Refining a Minibinder Against a Bacterial Plasmid Stabilization Protein

An arginine at the start of a helix marked the binding site on the target, a bacterial plasmid stabilization protein. Acidic side chains of a 93-residue minibinder gathered around it, while the binder's second strand paired with a target strand and its second helix lay against the target's helices. Every structure and binding effect described here was computed, not measured.

Target sequence: MKVRLEMTRPALKDLARLDRITRERVVAALERLTQHPETVDLKKLEGTTDIWRYRVGDWRVILRFDREKGILYVLHVKHRREAYRG

Starting binder: DEEEDEDGVYLEFTLPPINDDDPPWTITLEGDDPSDPDLAAEFEVVKEIVEIRLERLLELHKNDPEYARRYEEGLRERAEFERAYQEFLRKLQ

The two are predicted to dock like this:
Amino acid sequence: MKVRLEMTRPALKDLARLDRITRERVVAALERLTQHPETVDLKKLEGTTDIWRYRVGDWRVILRFDREKGILYVLHVKHRREAYRG
Amino acid sequence: DEEEDEDGVYLEFTLPPINDDDPPWTITLEGDDPSDPDLAAEFEVVKEIVEIRLERLLELHKNDPEYARRYEEGLRERAEFERAYQEFLRKLQ
């Protein structure tokens, strides 16, 4: 199943704060996610039906999957230390 | 016809797939205040994403007989994004 990727404003804002090399790495990782989701380090967050966490080195990409539309929304890109609320 | 009709920013931009089987990427920029510095930074990120994908299309050129069509689609999308970005910059003035 091919899913469309949608970049949200919060994710774009998060990307803007990264250095260029890290940003390019995350963009490439998103391409791999859309082509071969079975090959990536992707985990569904417990307690949700549609929120996923994609591990890219020290970074975490937070996603929402809208199964009916076939759209994967990129919600945030956070450093592993910032991905935890406490 | 009023300034409220021109106050907001809305851009929905779809990048063509790099490979035949790839899904498209959609990027949506919207905000009520074009003077929001976060919007300007977000436009700059989108510009970078567009350039990254155009470079990927050019690299694929070496191995894809349909490269000219896909590259032309990429150039067209970049031009549309650039027009939207220039419109956004005009609203800042």

Each round made substitutions in the current lead, the best binder up to that point, and was judged against it.

1. Leucine 29 to tryptophan was paired with glutamate 42 to tyrosine. Leu29, on the binder's second strand, had rested against target Leu12. Glu42, on the second helix, had touched the same leucine and formed a salt bridge with target Arg9. The pair was predicted to be damaging. No reliable bound structure emerged; two bulky rings may have crowded this patch, but their effects could not be separated.

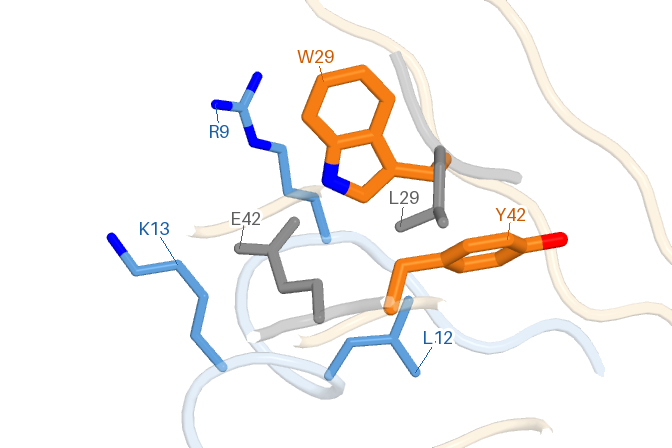
Leucine 29 to tryptophan and glutamate 42 to tyrosine, with old side chains gray, new ones orange and target Arg9, Leu12 and Lys13 blue. Each close-up shows one of several predicted models, with close polar atoms joined by dashes; the text counts only contacts that most of the models share.

2. Glutamate 42 to aspartate shortened the side chain that had reached target Arg9 and Leu12. This was predicted to diminish binding sharply, and the complex could not be modelled with confidence. Aspartate keeps the charge but is one carbon shorter, which suggests that reach mattered here.

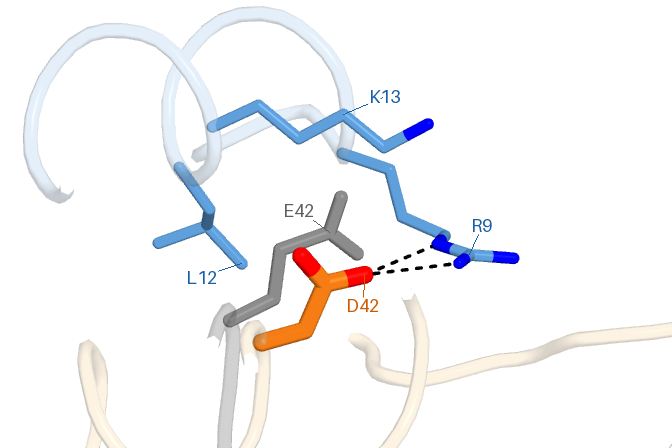
Glutamate 42 to aspartate, beside target Arg9, Leu12 and Lys13.

3. Aspartate 21 to tryptophan altered a loop residue that had held target Lys2 through a salt bridge and a backbone hydrogen bond. The substitution was predicted to be neutral and was not kept. The tryptophan lay against target Gln35 instead, so the Lys2 contacts were probably either dispensable or offset by the new packing.

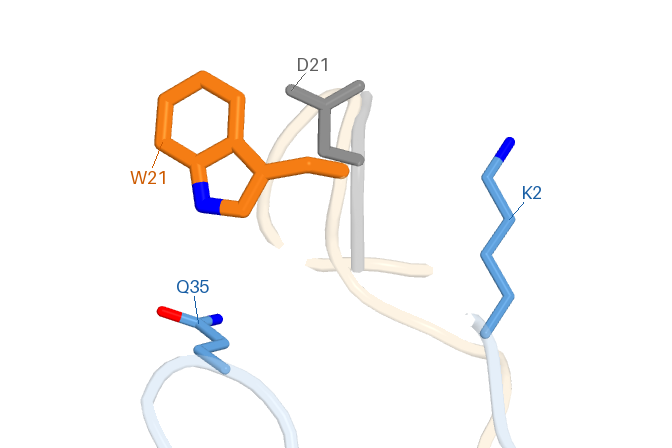
Aspartate 21 to tryptophan, with target Lys2 and Gln35.

4. Glutamate 48 to aspartate changed a second-helix residue that had touched target Arg20 and formed a salt bridge with Arg23, close to the like charge of target Glu24. It was predicted to be tolerated, with no gain, and the current lead stood. Aspartate formed salt bridges with both arginines, a reminder that extra ion pairs need not improve a design.

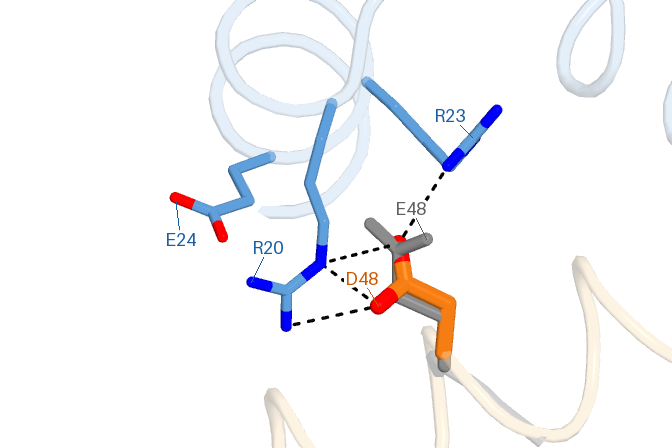
Glutamate 48 to aspartate, among target Arg20, Arg23 and Glu24.

5. Threonine 28 to asparagine accompanied glutamate 42 to tyrosine. The binder's Thr28, on the second strand, had hydrogen-bonded to target Glu6, and its Glu42 had engaged target Arg9 and Leu12. Together they were predicted to be deleterious, leaving no dependable pose. Tyrosine 42 was shared with round 1, making it a suspect, although it was never tested alone.

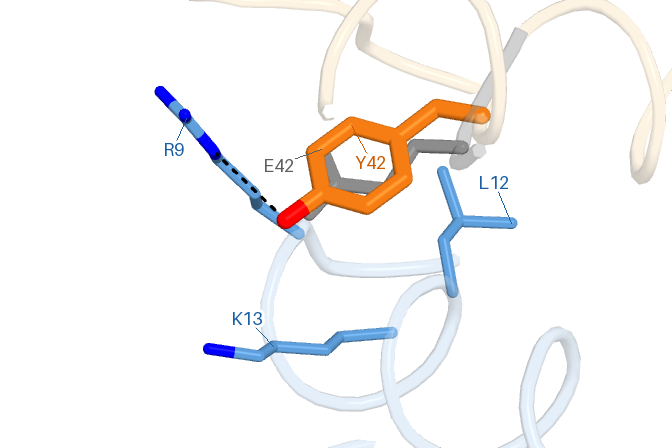
Glutamate 42 to tyrosine, near target Arg9, Leu12 and Lys13.

6. Aspartate 21 to lysine and glutamate 48 to lysine reversed charges that had paired with target Lys2 and Arg23, respectively. The combination was predicted to diminish binding. The binder's placement became uncertain; repulsion from those basic target residues is plausible, but neither lysine could be singled out.

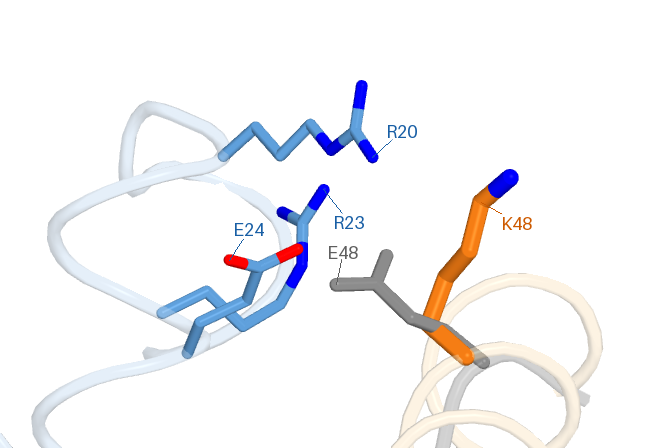
Glutamate 48 to lysine, with target Arg20, Arg23 and Glu24.

7. Glutamate 42 to glutamine and glutamate 48 to asparagine put neutral amides where acids had formed salt bridges with target Arg9 and Arg23. This round was predicted to be damaging and gave no trustworthy complex. Giving up both attractions at once may have cost too much, though either substitution could have been responsible.

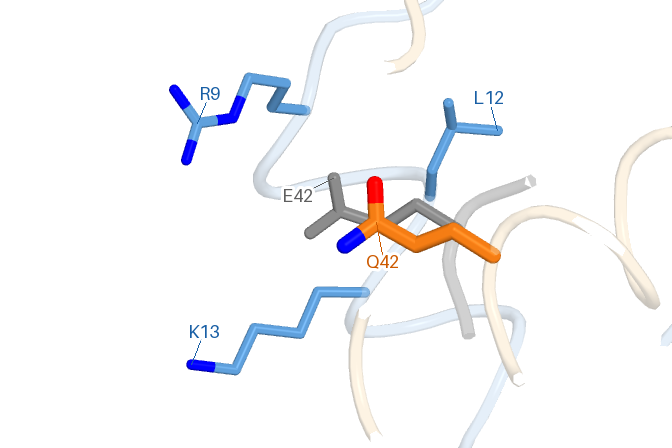
Glutamate 42 to glutamine, beside target Arg9, Leu12 and Lys13.

8. Proline 23 to aspartate came with valine 45 to isoleucine. The loop proline had touched target Val3 and Thr34, and the helical valine had nestled among target Leu15, Ala16 and Arg23. The pairing was predicted to be deleterious. With no reliable pose to inspect, a loosened loop and an overfilled helix contact both remained possible causes.

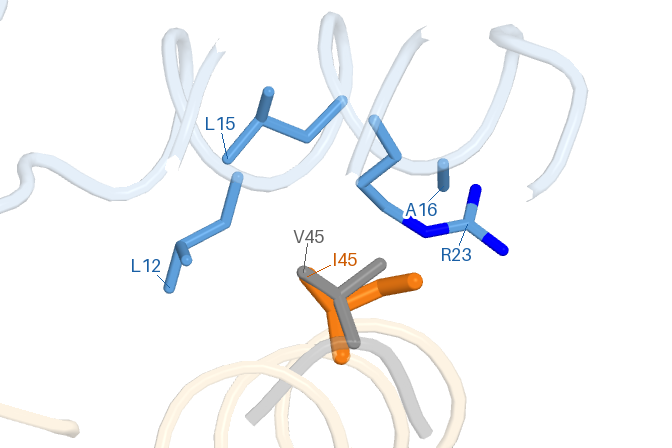
Valine 45 to isoleucine, among target Leu12, Leu15, Ala16 and Arg23.

9. Leucine 29 to tyrosine replaced a strand residue that had leaned on target Leu12. The effect was predicted to be neutral, so the starting design remained the current lead. The ring settled against target Arg9 instead, apparently trading one contact for another of similar worth.

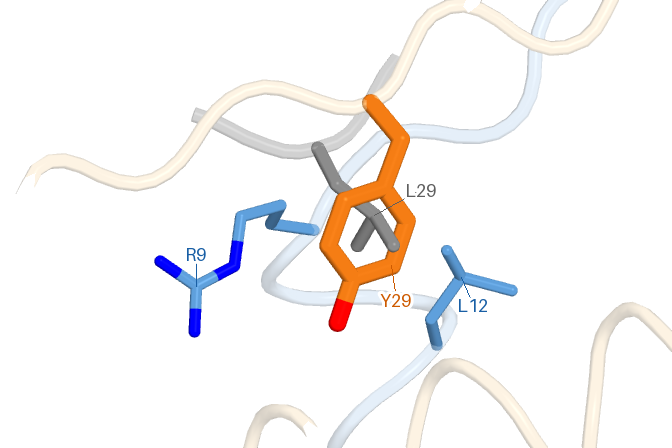
Leucine 29 to tyrosine, with target Arg9 and Leu12.

10. Threonine 26 to valine was combined with glutamate 48 to histidine. The binder's Thr26 had paired its backbone with target Leu5 and Met7 and touched Glu6, while its Glu48 had sat against target Arg20 and Arg23, near Glu24. The pair was predicted to boost binding greatly and became the current lead. Valine kept the strand pairing and added contact with target Arg4, and histidine hydrogen-bonded to target Arg20, Arg23 and Glu24. Valine suits strands, and histidine may have fitted this mixed-charge patch better than an acid, but the credit could not be divided.

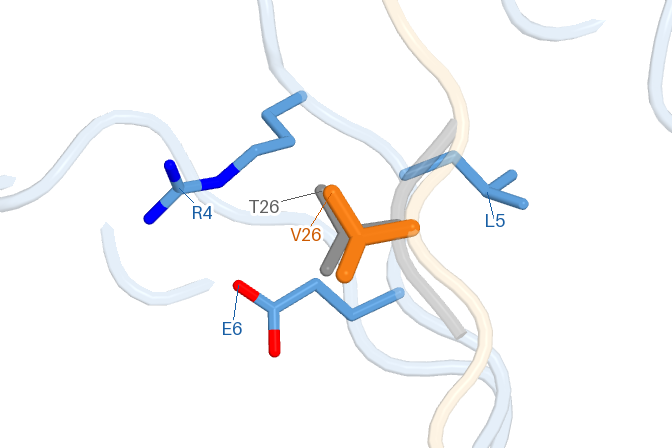
Threonine 26 to valine, alongside target Arg4, Leu5 and Glu6.

11. Threonine 28 to valine changed a strand residue that, in the current lead, only grazed target Met7 and Leu12. Predicted to be tolerated but no better, it was not carried forward. Valine packed against target Glu6 and binder Pro23 gained contacts, while binder Pro24 lost its backbone hydrogen bond to target Leu5. These shifts may have cancelled out.

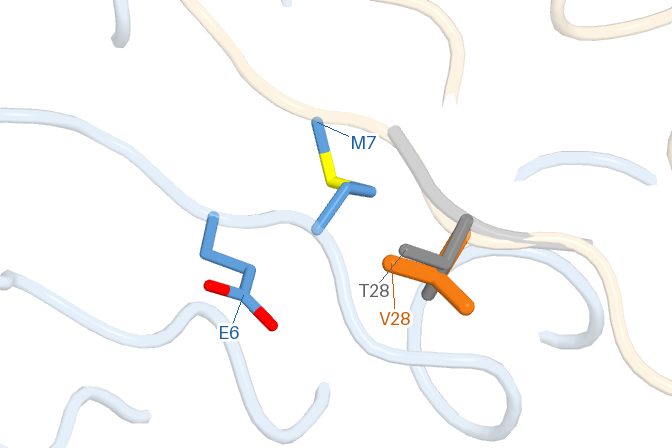
Threonine 28 to valine, with target Glu6 and Met7.

12. Arginine 53 to glutamine replaced a second-helix residue that had formed a salt bridge with target Glu31. The substitution was predicted to be deleterious. Glutamine scarcely reached the glutamate, suggesting that arginine's long, charged side chain had been useful there.

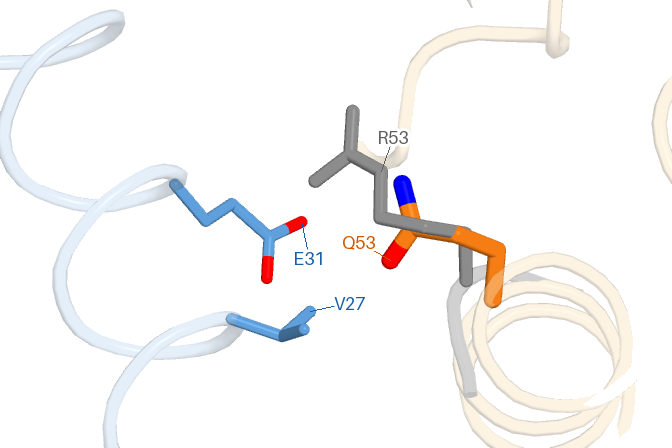
Arginine 53 to glutamine, near target Val27 and Glu31.

13. Glutamate 77 to asparagine altered the binder's third helix, at a position with no lasting target contact. It was predicted to be advantageous and joined the current lead. Asparagine made no steady contact either, so the interface did not explain the gain.

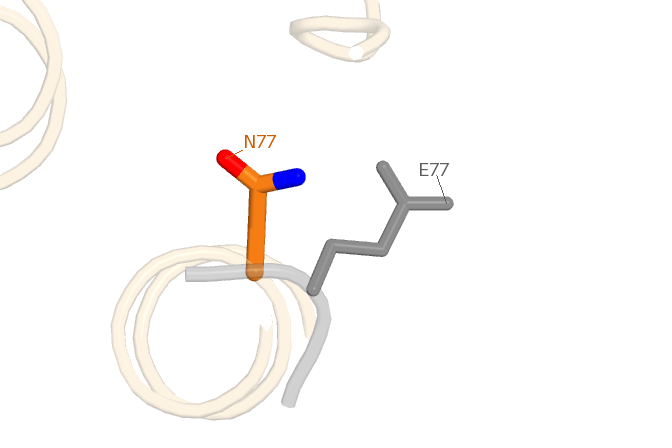
Glutamate 77 to asparagine, with no target residue close enough to draw.

14. Alanine 41 to phenylalanine enlarged a second-helix residue that had only brushed target Ala16. This was predicted to diminish binding. The ring engaged Ala16 no more closely, although binder Leu29 and Leu39 picked up contacts with target Leu12 and Arg9, respectively. The contacts left the loss unexplained.

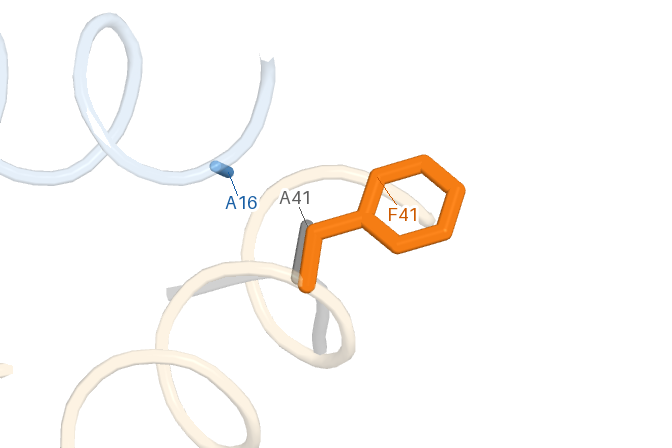
Alanine 41 to phenylalanine, beside target Ala16.

15. Isoleucine 52 to methionine exchanged a second-helix side chain lying against target Glu24 and Val27. The substitution was predicted to be beneficial and was kept. Methionine held the same partners, while binder Ile49 gained contact with target Val27, binder Trp25 with target Thr34, and binder Pro23 with target Arg4. A flexible, unbranched side chain may have let the surfaces settle closer.

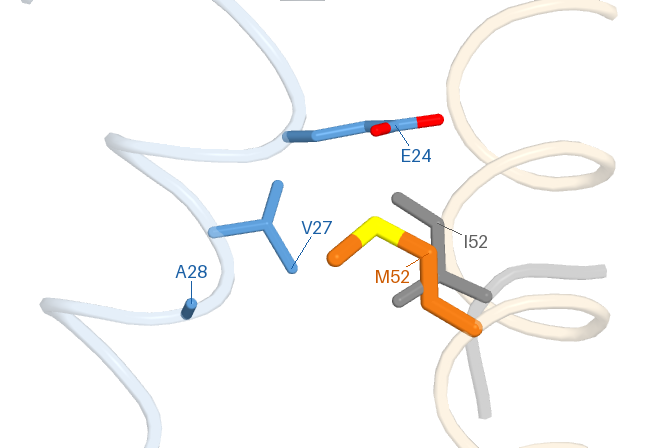
Isoleucine 52 to methionine, with target Glu24, Val27 and Ala28.

16. Glutamate 42 to lysine reversed the charge of a residue that had paired with target Arg9 and, in the current lead, touched target Leu12 and Lys13. The reversal was predicted to be neutral and was not adopted. Lysine lost the salt bridge but kept the packing, and binder Glu30 formed its own bridge to Arg9. Read with round 2, this suggests that a long, slender side chain mattered more than its charge, although the two rounds began from different leads.

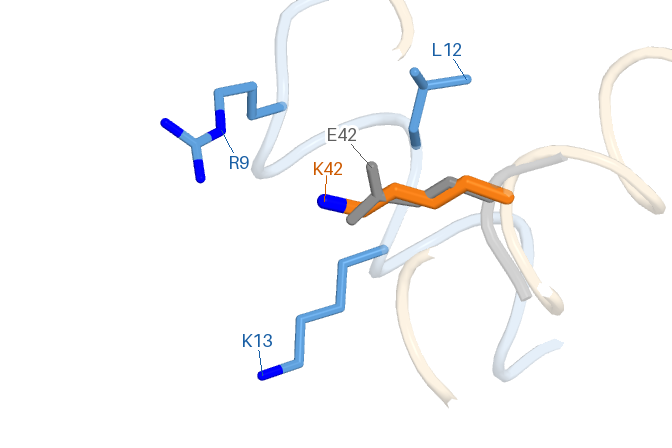
Glutamate 42 to lysine, near target Arg9, Leu12 and Lys13.

17. Arginine 53 to lysine changed the basic partner of target Glu31. It was predicted to be damaging. The salt bridge survived, while binder Glu42 lost contact with target Lys13. Since glutamine had also fallen short, arginine's reach and broad hydrogen-bonding head probably offered something that charge alone did not.

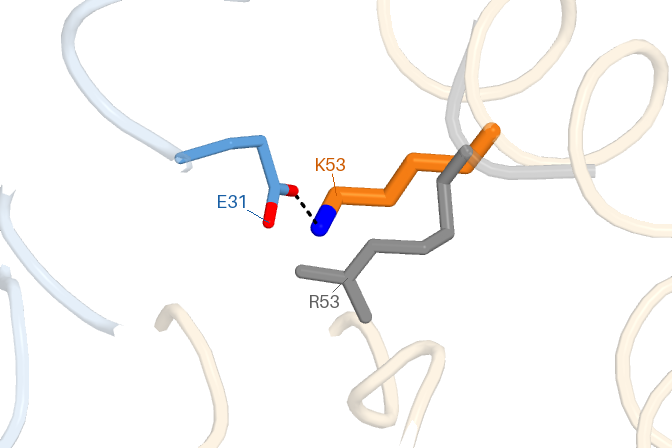
Arginine 53 to lysine, beside target Glu31.

The best design came from round 15 and was predicted to bind far better than the start. It carried threonine 26 to valine, glutamate 48 to histidine, isoleucine 52 to methionine and glutamate 77 to asparagine.

Final binder: DEEEDEDGVYLEFTLPPINDDDPPWVITLEGDDPSDPDLAAEFEVVKHIVEMRLERLLELHKNDPEYARRYEEGLRNRAEFERAYQEFLRKLQ

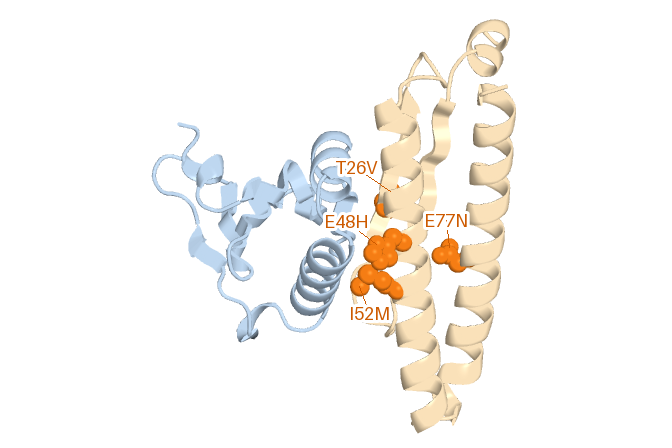
The whole final complex, with the target pale blue, the binder pale orange and the side chains that differ from the start as orange spheres.

Against this target, the predictions favored a binder that paired its backbone with target Leu5 and Met7 and laid its own Trp25 across target Leu5, Val27 and Leu30. Nonpolar binder residues at 27, 45, 46, 49 and 52 covered target Leu12, Leu15, Ala16 and Val27, with methionine preferred over isoleucine at 52. Valine at binder position 26 and histidine at 48 were favored as a pair, the histidine facing the mixed charges of target Arg20, Arg23 and Glu24. Asparagine at 77 helped for no visible reason.

Around that core, the favored design met target Arg9 and Lys13 with acidic residues, kept a long, slender side chain at 42, and offered arginine at 53 to target Glu31. The predictions argued against aspartate at 42, phenylalanine at 41, and glutamine or lysine at 53. They also disfavored combinations containing tyrosine at 42, lysines at 21 and 48, amides at 42 and 48, or aspartate at 23 with isoleucine at 45.